The target was a RidA family protein from Actinomycetes. The site lay on its outer surface, where helices and their adjoining loops presented a mixture of hydrophobic, polar and charged side chains to a helical minibinder of 88 residues.

Target sequence: MLGRVTIERSNPPALHATPGYHHVTKIRADELVMLAGQCPLQPSGELAKGGLTGQTEQVIQNILVALDAAGATPTDVVRTVIYVASPVREQLSAVWTQLNESPLAPAFTSASTLLGVAQLGFPGQLVEIDVTAAL

Starting binder sequence: MKEYKKLLKKLKKVLKEAKEKAEKEGGNNEDAELFIKSAMSYYYMMKEYPGLIKNFPERFVKKYKKANYPKVKETLEIIEKLYELLNQ

In silico complex, binder last:
């Protein structure tokens, strides 16, 4: 079963250079693992402290827990969408850097989208990440 | 706990060596680089969040146990030992 899963990442030469993700992620897999958008809430339900940096750290942990529960690893991730509640582009770049320096880094080699948004759903929430993996 | 920290340092060193060897051997290193990046992810998870990841990494080990990249066998063995220590 595991030997039939393929994840192929490519950057067509006609597309611009990227900061680590691949333009195309193509898969053959038996299972699709979709995480709910991961929010910076602690297991207690309390928002993580430490602003955007602390919240991103909590989202990283929450994604790792959810992937582990599904039997997946960051290398199995095929799609991410990163939402940052900030009008400041440098804060989006800081989140991208933090993610790529974290245990989730392999996830961001797949097709990825990084967006600034006006608001997120929980009071005080600054970051949310959608993750899809293929097993 | 001291053994755990020793193994973490060894894992980081082995992965640095694996990266250097893959770069010097040339050819298509993209798959080897992904393995190394994934293993560094386990290193950081076990360093920063000991106990957060409780399941043995069966899929990761199975995916790479027959791979012919630099230092794969040693890397997987260290990760397995770290997991064993976390469950004592």
């Amino acid at each position: 079963m595991l030997g039939r899963v393929t994840i192929e990442r490519s950057n067509p030469p006609a597309l611009h250079a990227t900061p680590g993700y691949h333009h195309v992620t193509k898969i053959r897999a038996d299972e699709l693992v979709m995480l709910a958008g991961q929010c910076p809430l602690q297991p207690s339900g309390e928002l993580a402290k430490g602003g955007l940096t602390g919240q991103t750290e909590q989202v990283i942990q929450n994604i790792l827990v959810a992937l582990d529960a599904a039997g997946a690893t960051p290398t199995d991730v095929v799609r991410t969408v990163i939402y940052v509640a900030s009008p400041v582009r440098e804060q989006l770049s800081a989140v991208w850097t933090q993610l790529n320096e974290s245990p989730l880094a392999p996830a961001f080699t797949s097709a990825s989208t990084l967006l600034g948004v006006a608001q997120l759903g929980f009071p005080g929430q600054l970051v949310e990440i959608d993750v899809t993996a293929a097993l | 706990m001291k053994e755990y920290k020793k193994l973490l340092k060894k894992l980081k060193k082995v992965l640095k060596e694996a990266k250097e060897k893959a770069e010097k051997e040339g050819g298509n290193n993209e798959d080897a680089e992904l393995f190394i990046k994934s293993a560094m992810s386990y290193y950081y998870m076990m360093k920063e969040y000991p106990g957060l990841i409780k399941n043995f990494p069966e899929r990761f080990v199975k995916k790479y146990k027959k791979a012919n990249y630099p230092k794969v066998k040693e890397t997987l063995e260290i990760i397995e030992k770290l997991y064993e220590l976390l469950n004592q």

Nothing was measured in the laboratory: every structure and outcome below was computed. Each change was made in the current lead, initially the starting binder, and judged against it.

## Trial 1: Tyr49Lys

Tyr49Lys was predicted to render the binder less potent. In the loop after helix 2, the tyrosine had hydrogen-bonded to target Glu57 and rested against Gln61, Leu64 and Pro103. Lysine could in principle pair with the glutamate, but probably could not replace the ring's broad packing surface. The variant could not be placed reliably on the target, and Tyr49 stayed.

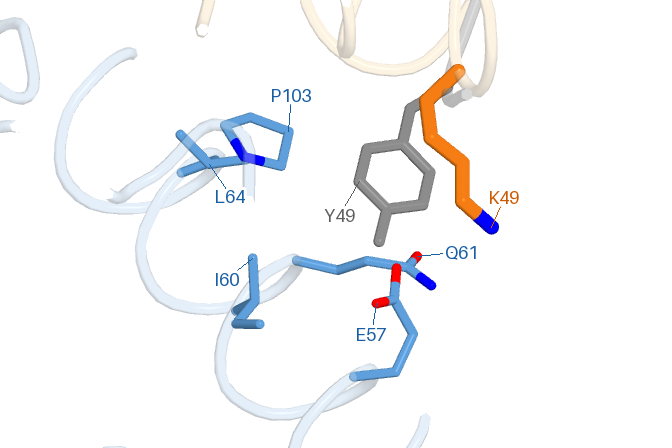
Tyr49Lys near target Glu57, Gln61, Leu64 and Pro103, with the old side chain gray, the new one orange and target residues blue. Dashes in these pictures mark polar contacts in a single prediction; the description keeps to bonds found in a majority of the models.

## Trial 2: Met45Gly

With Met45Gly, predicted binding got worse. The methionine in helix 2 had lain against target Leu64 and Pro103, whereas the variant had no dependable bound structure. Glycine likely removed useful hydrophobic contact and may also have loosened the helix. Met45 was retained.

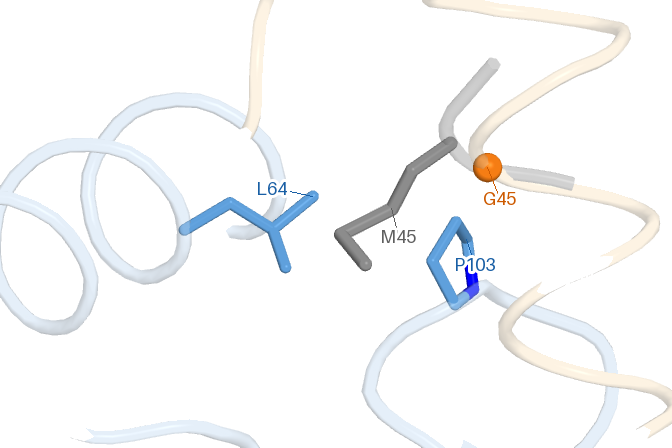
Met45Gly beside target Leu64 and Pro103.

## Trial 3: Leu34Arg

Leu34Arg seemed, in the prediction, to help binding greatly. The leucine in helix 2 had only grazed target Arg9 and Thr109. Arginine formed a salt bridge with target Asp76, hydrogen-bonded to the backbone of Ala134 and touched Val5, suggesting that its long, charged side chain supplied a new anchor.

The binder also shifted: its Lys37 moved from target Ala105 and Thr109 to Thr75, its Ser38 gained a hydrogen bond to target Thr73, and its Ser41 lost one to the backbone of target Pro103. This variant became the current lead.

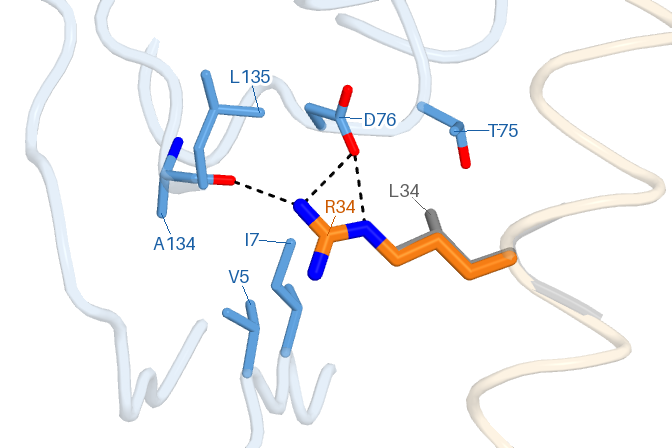
Leu34Arg near target Val5, Asp76 and Ala134, with the old binder laid onto the new pose.

## Trial 4: Ser41Met

For the Ser41Met variant, predicted affinity declined sharply. The small serine in helix 2 had sat against target Pro74, and methionine was perhaps too bulky for that space. No convincing complex emerged, and the change was discarded.

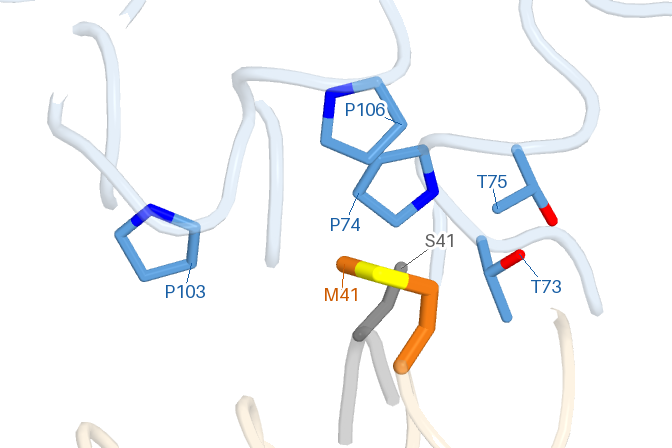
Ser41Met near target Thr73, Pro74 and Thr75.

## Trial 5: Ser38Ile

Ser38Ile made the binder much less potent in the model, leaving its placement uncertain. The serine in helix 2 had touched and hydrogen-bonded to target Thr73. Isoleucine lacks the hydroxyl and branches close to the backbone, and either feature might have upset this lead's fit. Ser38 stayed.

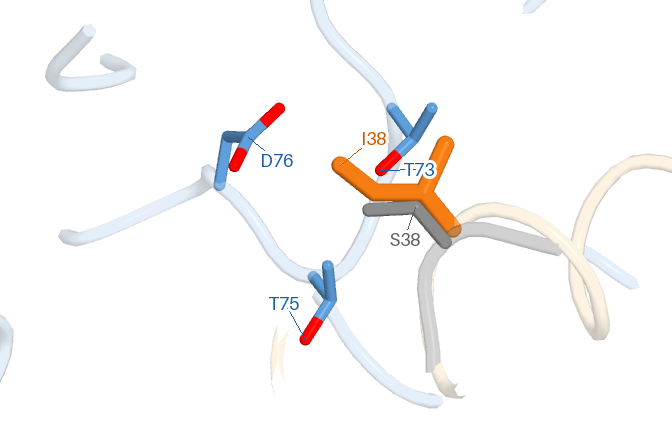
Ser38Ile near target Thr73, Thr75 and Asp76, with the variant laid onto the earlier design's pose.

## Trial 6: Asp31Glu

When it came to Asp31Glu, computed binding stayed about where it was. The aspartate in helix 2 had formed a salt bridge with target Arg4, while the longer glutamate merely brushed Gly3 and Arg4. That bridge apparently contributed little, and the current lead was unchanged.

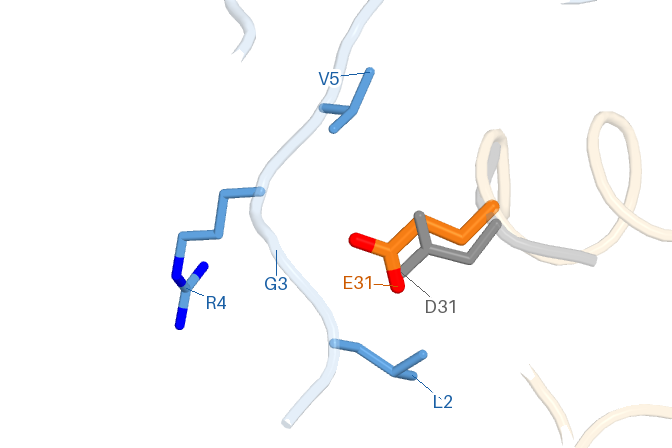
Asp31Glu beside target Gly3 and Arg4.

## Trial 7: Glu48Arg

Glu48Arg appeared to help predicted binding. The glutamate, late in helix 2, had rested on target Pro103 but brought its negative charge close to target Glu57. Arginine preserved the proline contact and formed a salt bridge with Glu57, plausibly turning repulsion into attraction. The change was carried forward.

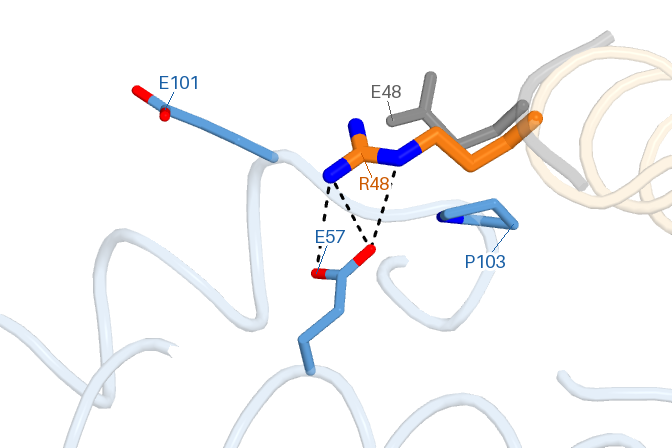
Glu48Arg near target Glu57, Glu101 and Pro103.

## Trial 8: Arg48Asp

For Arg48Asp, modelled affinity fell steeply. The short, acidic side chain kept neither the salt bridge with target Glu57 nor the packing on Pro103. The binder shifted, and its Ser38 and Tyr42 lost hydrogen bonds to target Thr73 and Asp68, respectively. Position 48 seemed to need both reach and positive charge, so arginine remained.

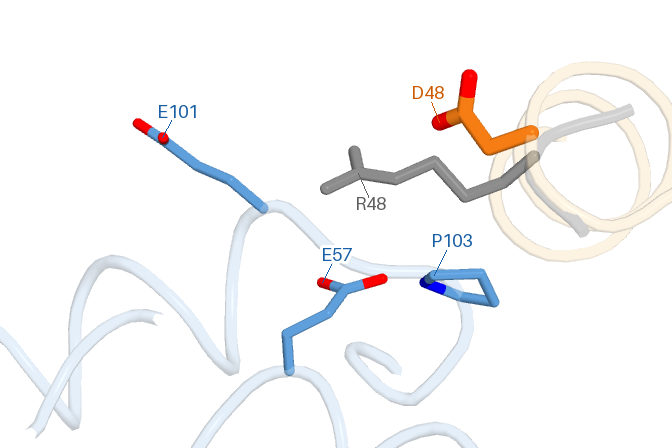
Arg48Asp near target Glu57, Glu101 and Pro103.

## Trial 9: Ser41Asp

Ser41Asp rendered the binder more potent by prediction. Serine had only touched target Pro74. Aspartate kept that contact and added hydrogen bonds to target Thr73 and Thr75, including the backbone of Thr75. A compact carboxylate is well suited to accepting bonds from hydroxyls and backbone amides, which probably outweighed the loss of the bond between binder Tyr42 and target Asp68. The variant became the current lead.

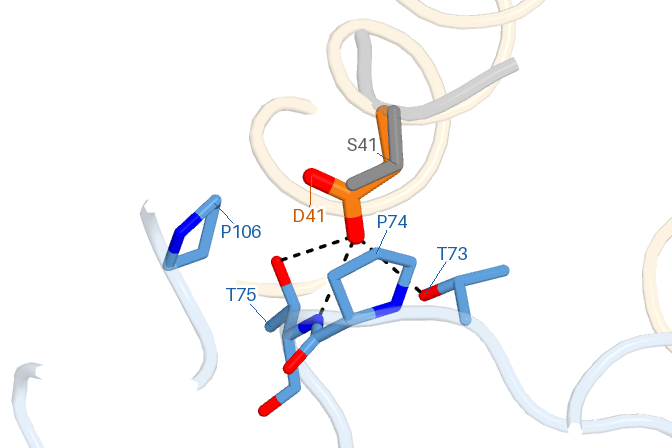
Ser41Asp beside target Thr73, Pro74 and Thr75.

## Trial 10: Tyr49Gly

With Tyr49Gly, expected binding got much worse. The tyrosine had hydrogen-bonded to target Glu57 and covered Ile60, Gln61, Leu64 and Pro103; glycine made no lasting contact. Binder Leu52 and Ile53 also lost packing on target Leu64 and Val65, respectively, suggesting that the ring helped seat the whole loop. New contacts from binder Asn55 to target Asp68 did not compensate, and Tyr49 was kept.

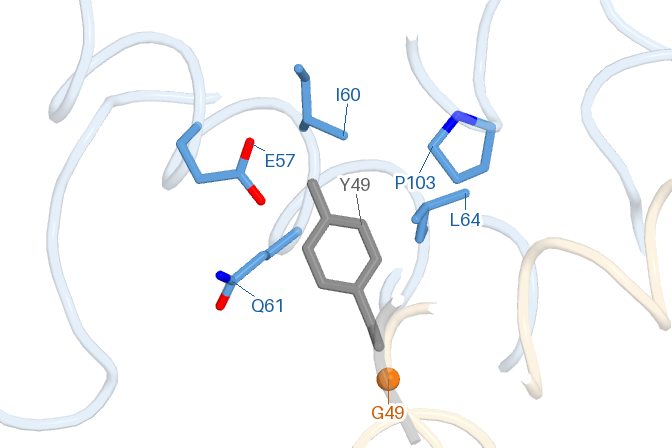
Tyr49Gly near target Glu57, Ile60, Gln61, Leu64 and Pro103.

## Trial 11: Phe56Pro

Phe56Pro seemed to aid binding in the model. Neither residue made persistent contact with the target from this loop position, so direct contacts did not explain the gain. Proline may have stiffened the loop before helix 3. Elsewhere, binder Tyr42 regained its hydrogen bond to target Asp68, and binder Arg59 exchanged a salt bridge with target Glu31 for a hydrogen bond to the backbone of Ala69. The proline was carried forward.

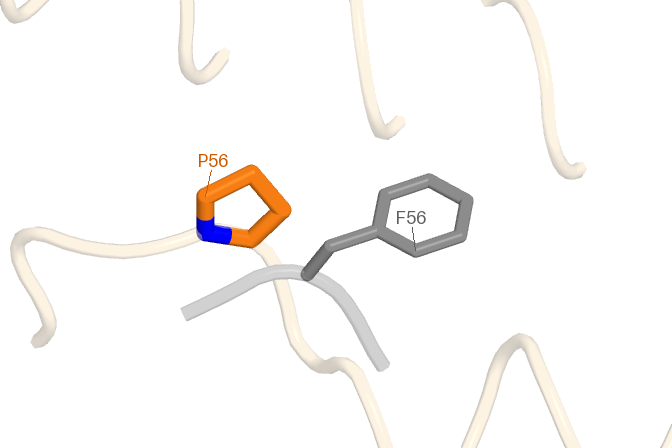
Phe56Pro, with no target residue close enough to be drawn.

## Trial 12: Tyr49His

For the Tyr49His variant, computed affinity dropped markedly. Histidine still touched target Gln61 and Leu64, but lost tyrosine's hydrogen bond to Glu57 and its packing on Ile60 and Pro103. Binder Lys54 and Asn55 gained bonds to target Asp68, while binder Ser38 and Tyr42 lost their bonds to the target. The smaller ring apparently could not span the patch, and the change was dropped.

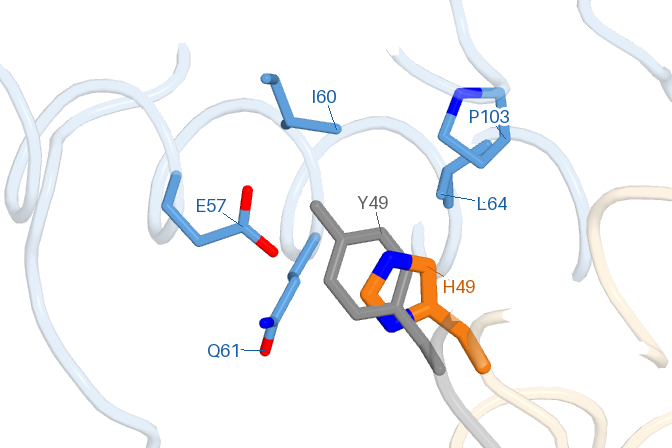
Tyr49His near target Glu57, Ile60, Gln61, Leu64 and Pro103.

## Trial 13: Asp41His

Asp41His was predicted to leave the binder far less potent. Histidine still lay against target Thr73 and Pro74, but made none of aspartate's hydrogen bonds to Thr73 and Thr75. The neighboring binder Ser38 switched its bond from target Thr73 to Thr75. Simply occupying the space seemed insufficient, and Asp41 stayed.

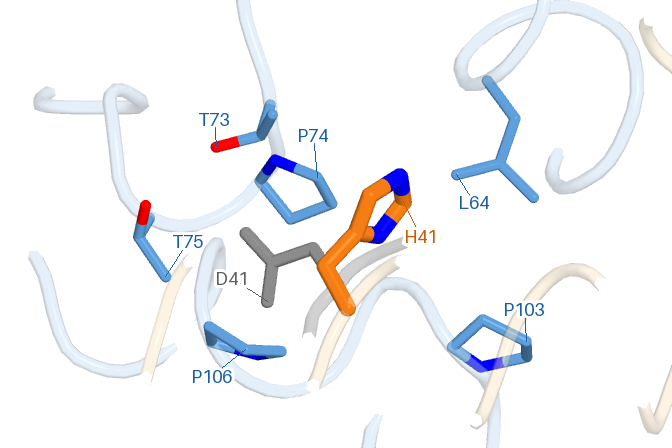
Asp41His beside target Thr73, Pro74 and Thr75.

## Trial 14: Glu30Asp

As for Glu30Asp, predicted binding remained much the same. The glutamate in helix 2 had only skimmed target Thr6, and the shorter aspartate made no consistent contact. There was probably little to lose at this edge of the interface, and the current lead stood.

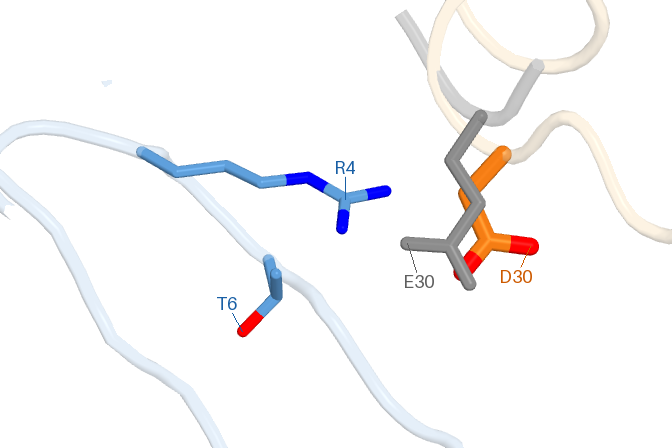
Glu30Asp near target Arg4 and Thr6.

## Trial 15: Ser38Met

Ser38Met seemed not to matter for modelled binding. Methionine gave up serine's hydrogen bond to target Thr73 and leaned on Thr75 instead, while binder Arg34, Tyr42 and Arg59 each lost a hydrogen bond and Arg59 regained its salt bridge. The hydroxyl was thus dispensable in this lead. Methionine may have fitted where isoleucine had not because it is flexible and unbranched, or because Asp41 now secured this region. Ser38 was retained.

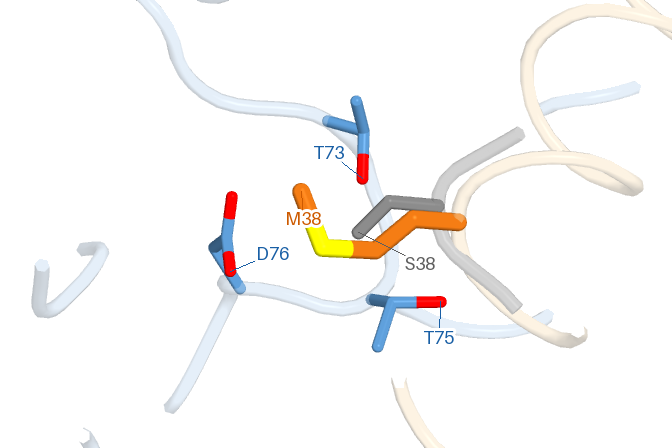
Ser38Met near target Thr73, Thr75 and Asp76.

## Trial 16: Asp41Tyr

For Asp41Tyr, expected affinity declined severely, and no trustworthy bound arrangement was found. Aspartate had fitted closely against the target from Thr73 to Thr75. A large aromatic ring probably crowded that stretch and could not reproduce the carboxylate's hydrogen bonds. The change was discarded.

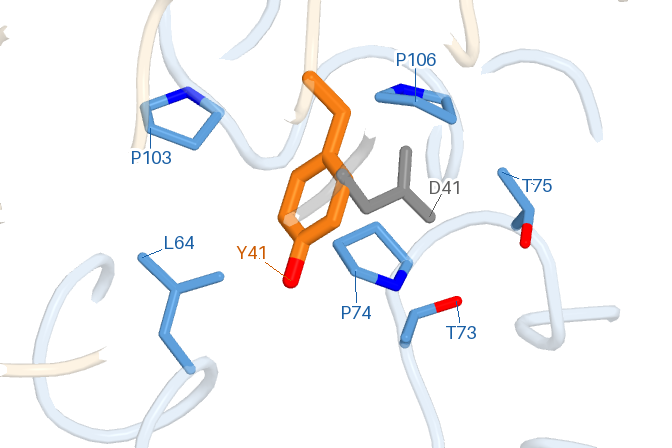
Asp41Tyr near target Thr73, Pro74 and Thr75.

## Trial 17: Asp41Ser

Asp41Ser, a return to the starting residue, rendered the binder much less potent in the prediction. Serine touched target Pro74 but lost the hydrogen bonds to Thr73 and Thr75. Because serine is small, crowding was an unlikely cause, which pointed to the carboxylate's bonds themselves. Asp41 remained.

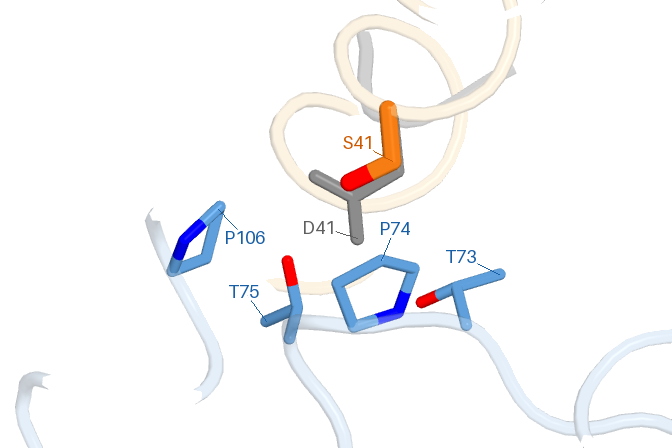
Asp41Ser beside target Thr73, Pro74 and Thr75.

## Trial 18: Arg34Gln

With Arg34Gln, computed binding got worse. Arginine had paired with target Asp76 and hydrogen-bonded to the backbone of Ala134, whereas the shorter, neutral glutamine made only glancing contact with Thr75 and Asp76. Binder Ser38 and Tyr42 also lost their hydrogen bonds. Polarity alone seemed a poor substitute for length and charge, and Arg34 was kept.

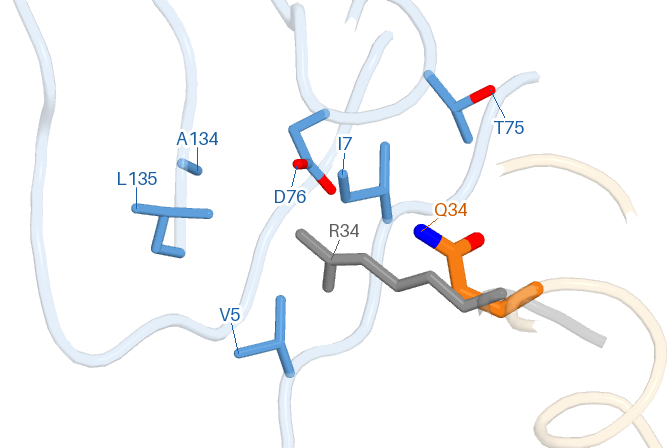
Arg34Gln near target Thr75, Asp76 and Ala134.

## What the target wanted from a binder

The best design came from trial 11 and combined Leu34Arg, Ser41Asp, Glu48Arg and Phe56Pro. It was predicted to bind far better than the starting binder, with a confidently modelled interface.

Final binder sequence: MKEYKKLLKKLKKVLKEAKEKAEKEGGNNEDAERFIKSAMDYYYMMKRYPGLIKNPPERFVKKYKKANYPKVKETLEIIEKLYELLNQ

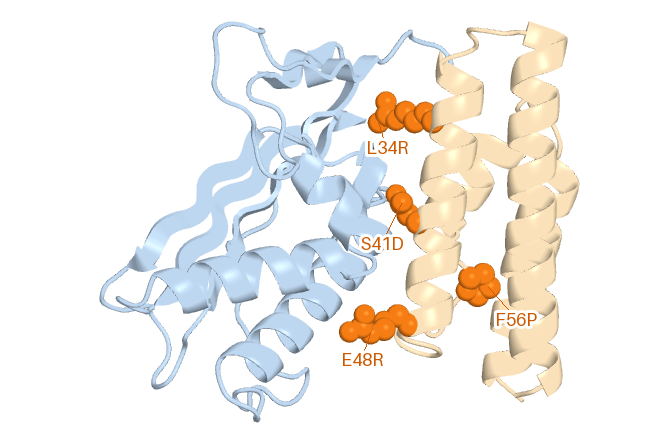
The final complex, with the target pale blue, the binder pale orange and side chains that differ from the start shown as orange spheres.

The predictions favored an interface carried by helix 2 and the following loop. Long, positive side chains suited both ends, with binder Arg34 facing target Asp76 and binder Arg48 facing target Glu57. Between them, binder position 41 called for a compact hydrogen-bond acceptor, aspartate, against target Thr73 and Thr75. Binder Tyr49 provided a broad ring and a hydroxyl for the patch around target Glu57, Gln61, Leu64 and Pro103, with hydrophobic support from binder Met45, Leu52 and Ile53, the latter two untested. Proline was favored at binder position 56, apparently for an indirect reason.

Conservative acidic swaps at binder positions 30 and 31 mattered little, and position 38 accepted methionine, although isoleucine fared badly in an earlier lead. The predictions argued against leucine or glutamine at 34, serine or bulky residues at 41, glycine at 45, negative charge at 48, and lysine, glycine or histidine in place of Tyr49.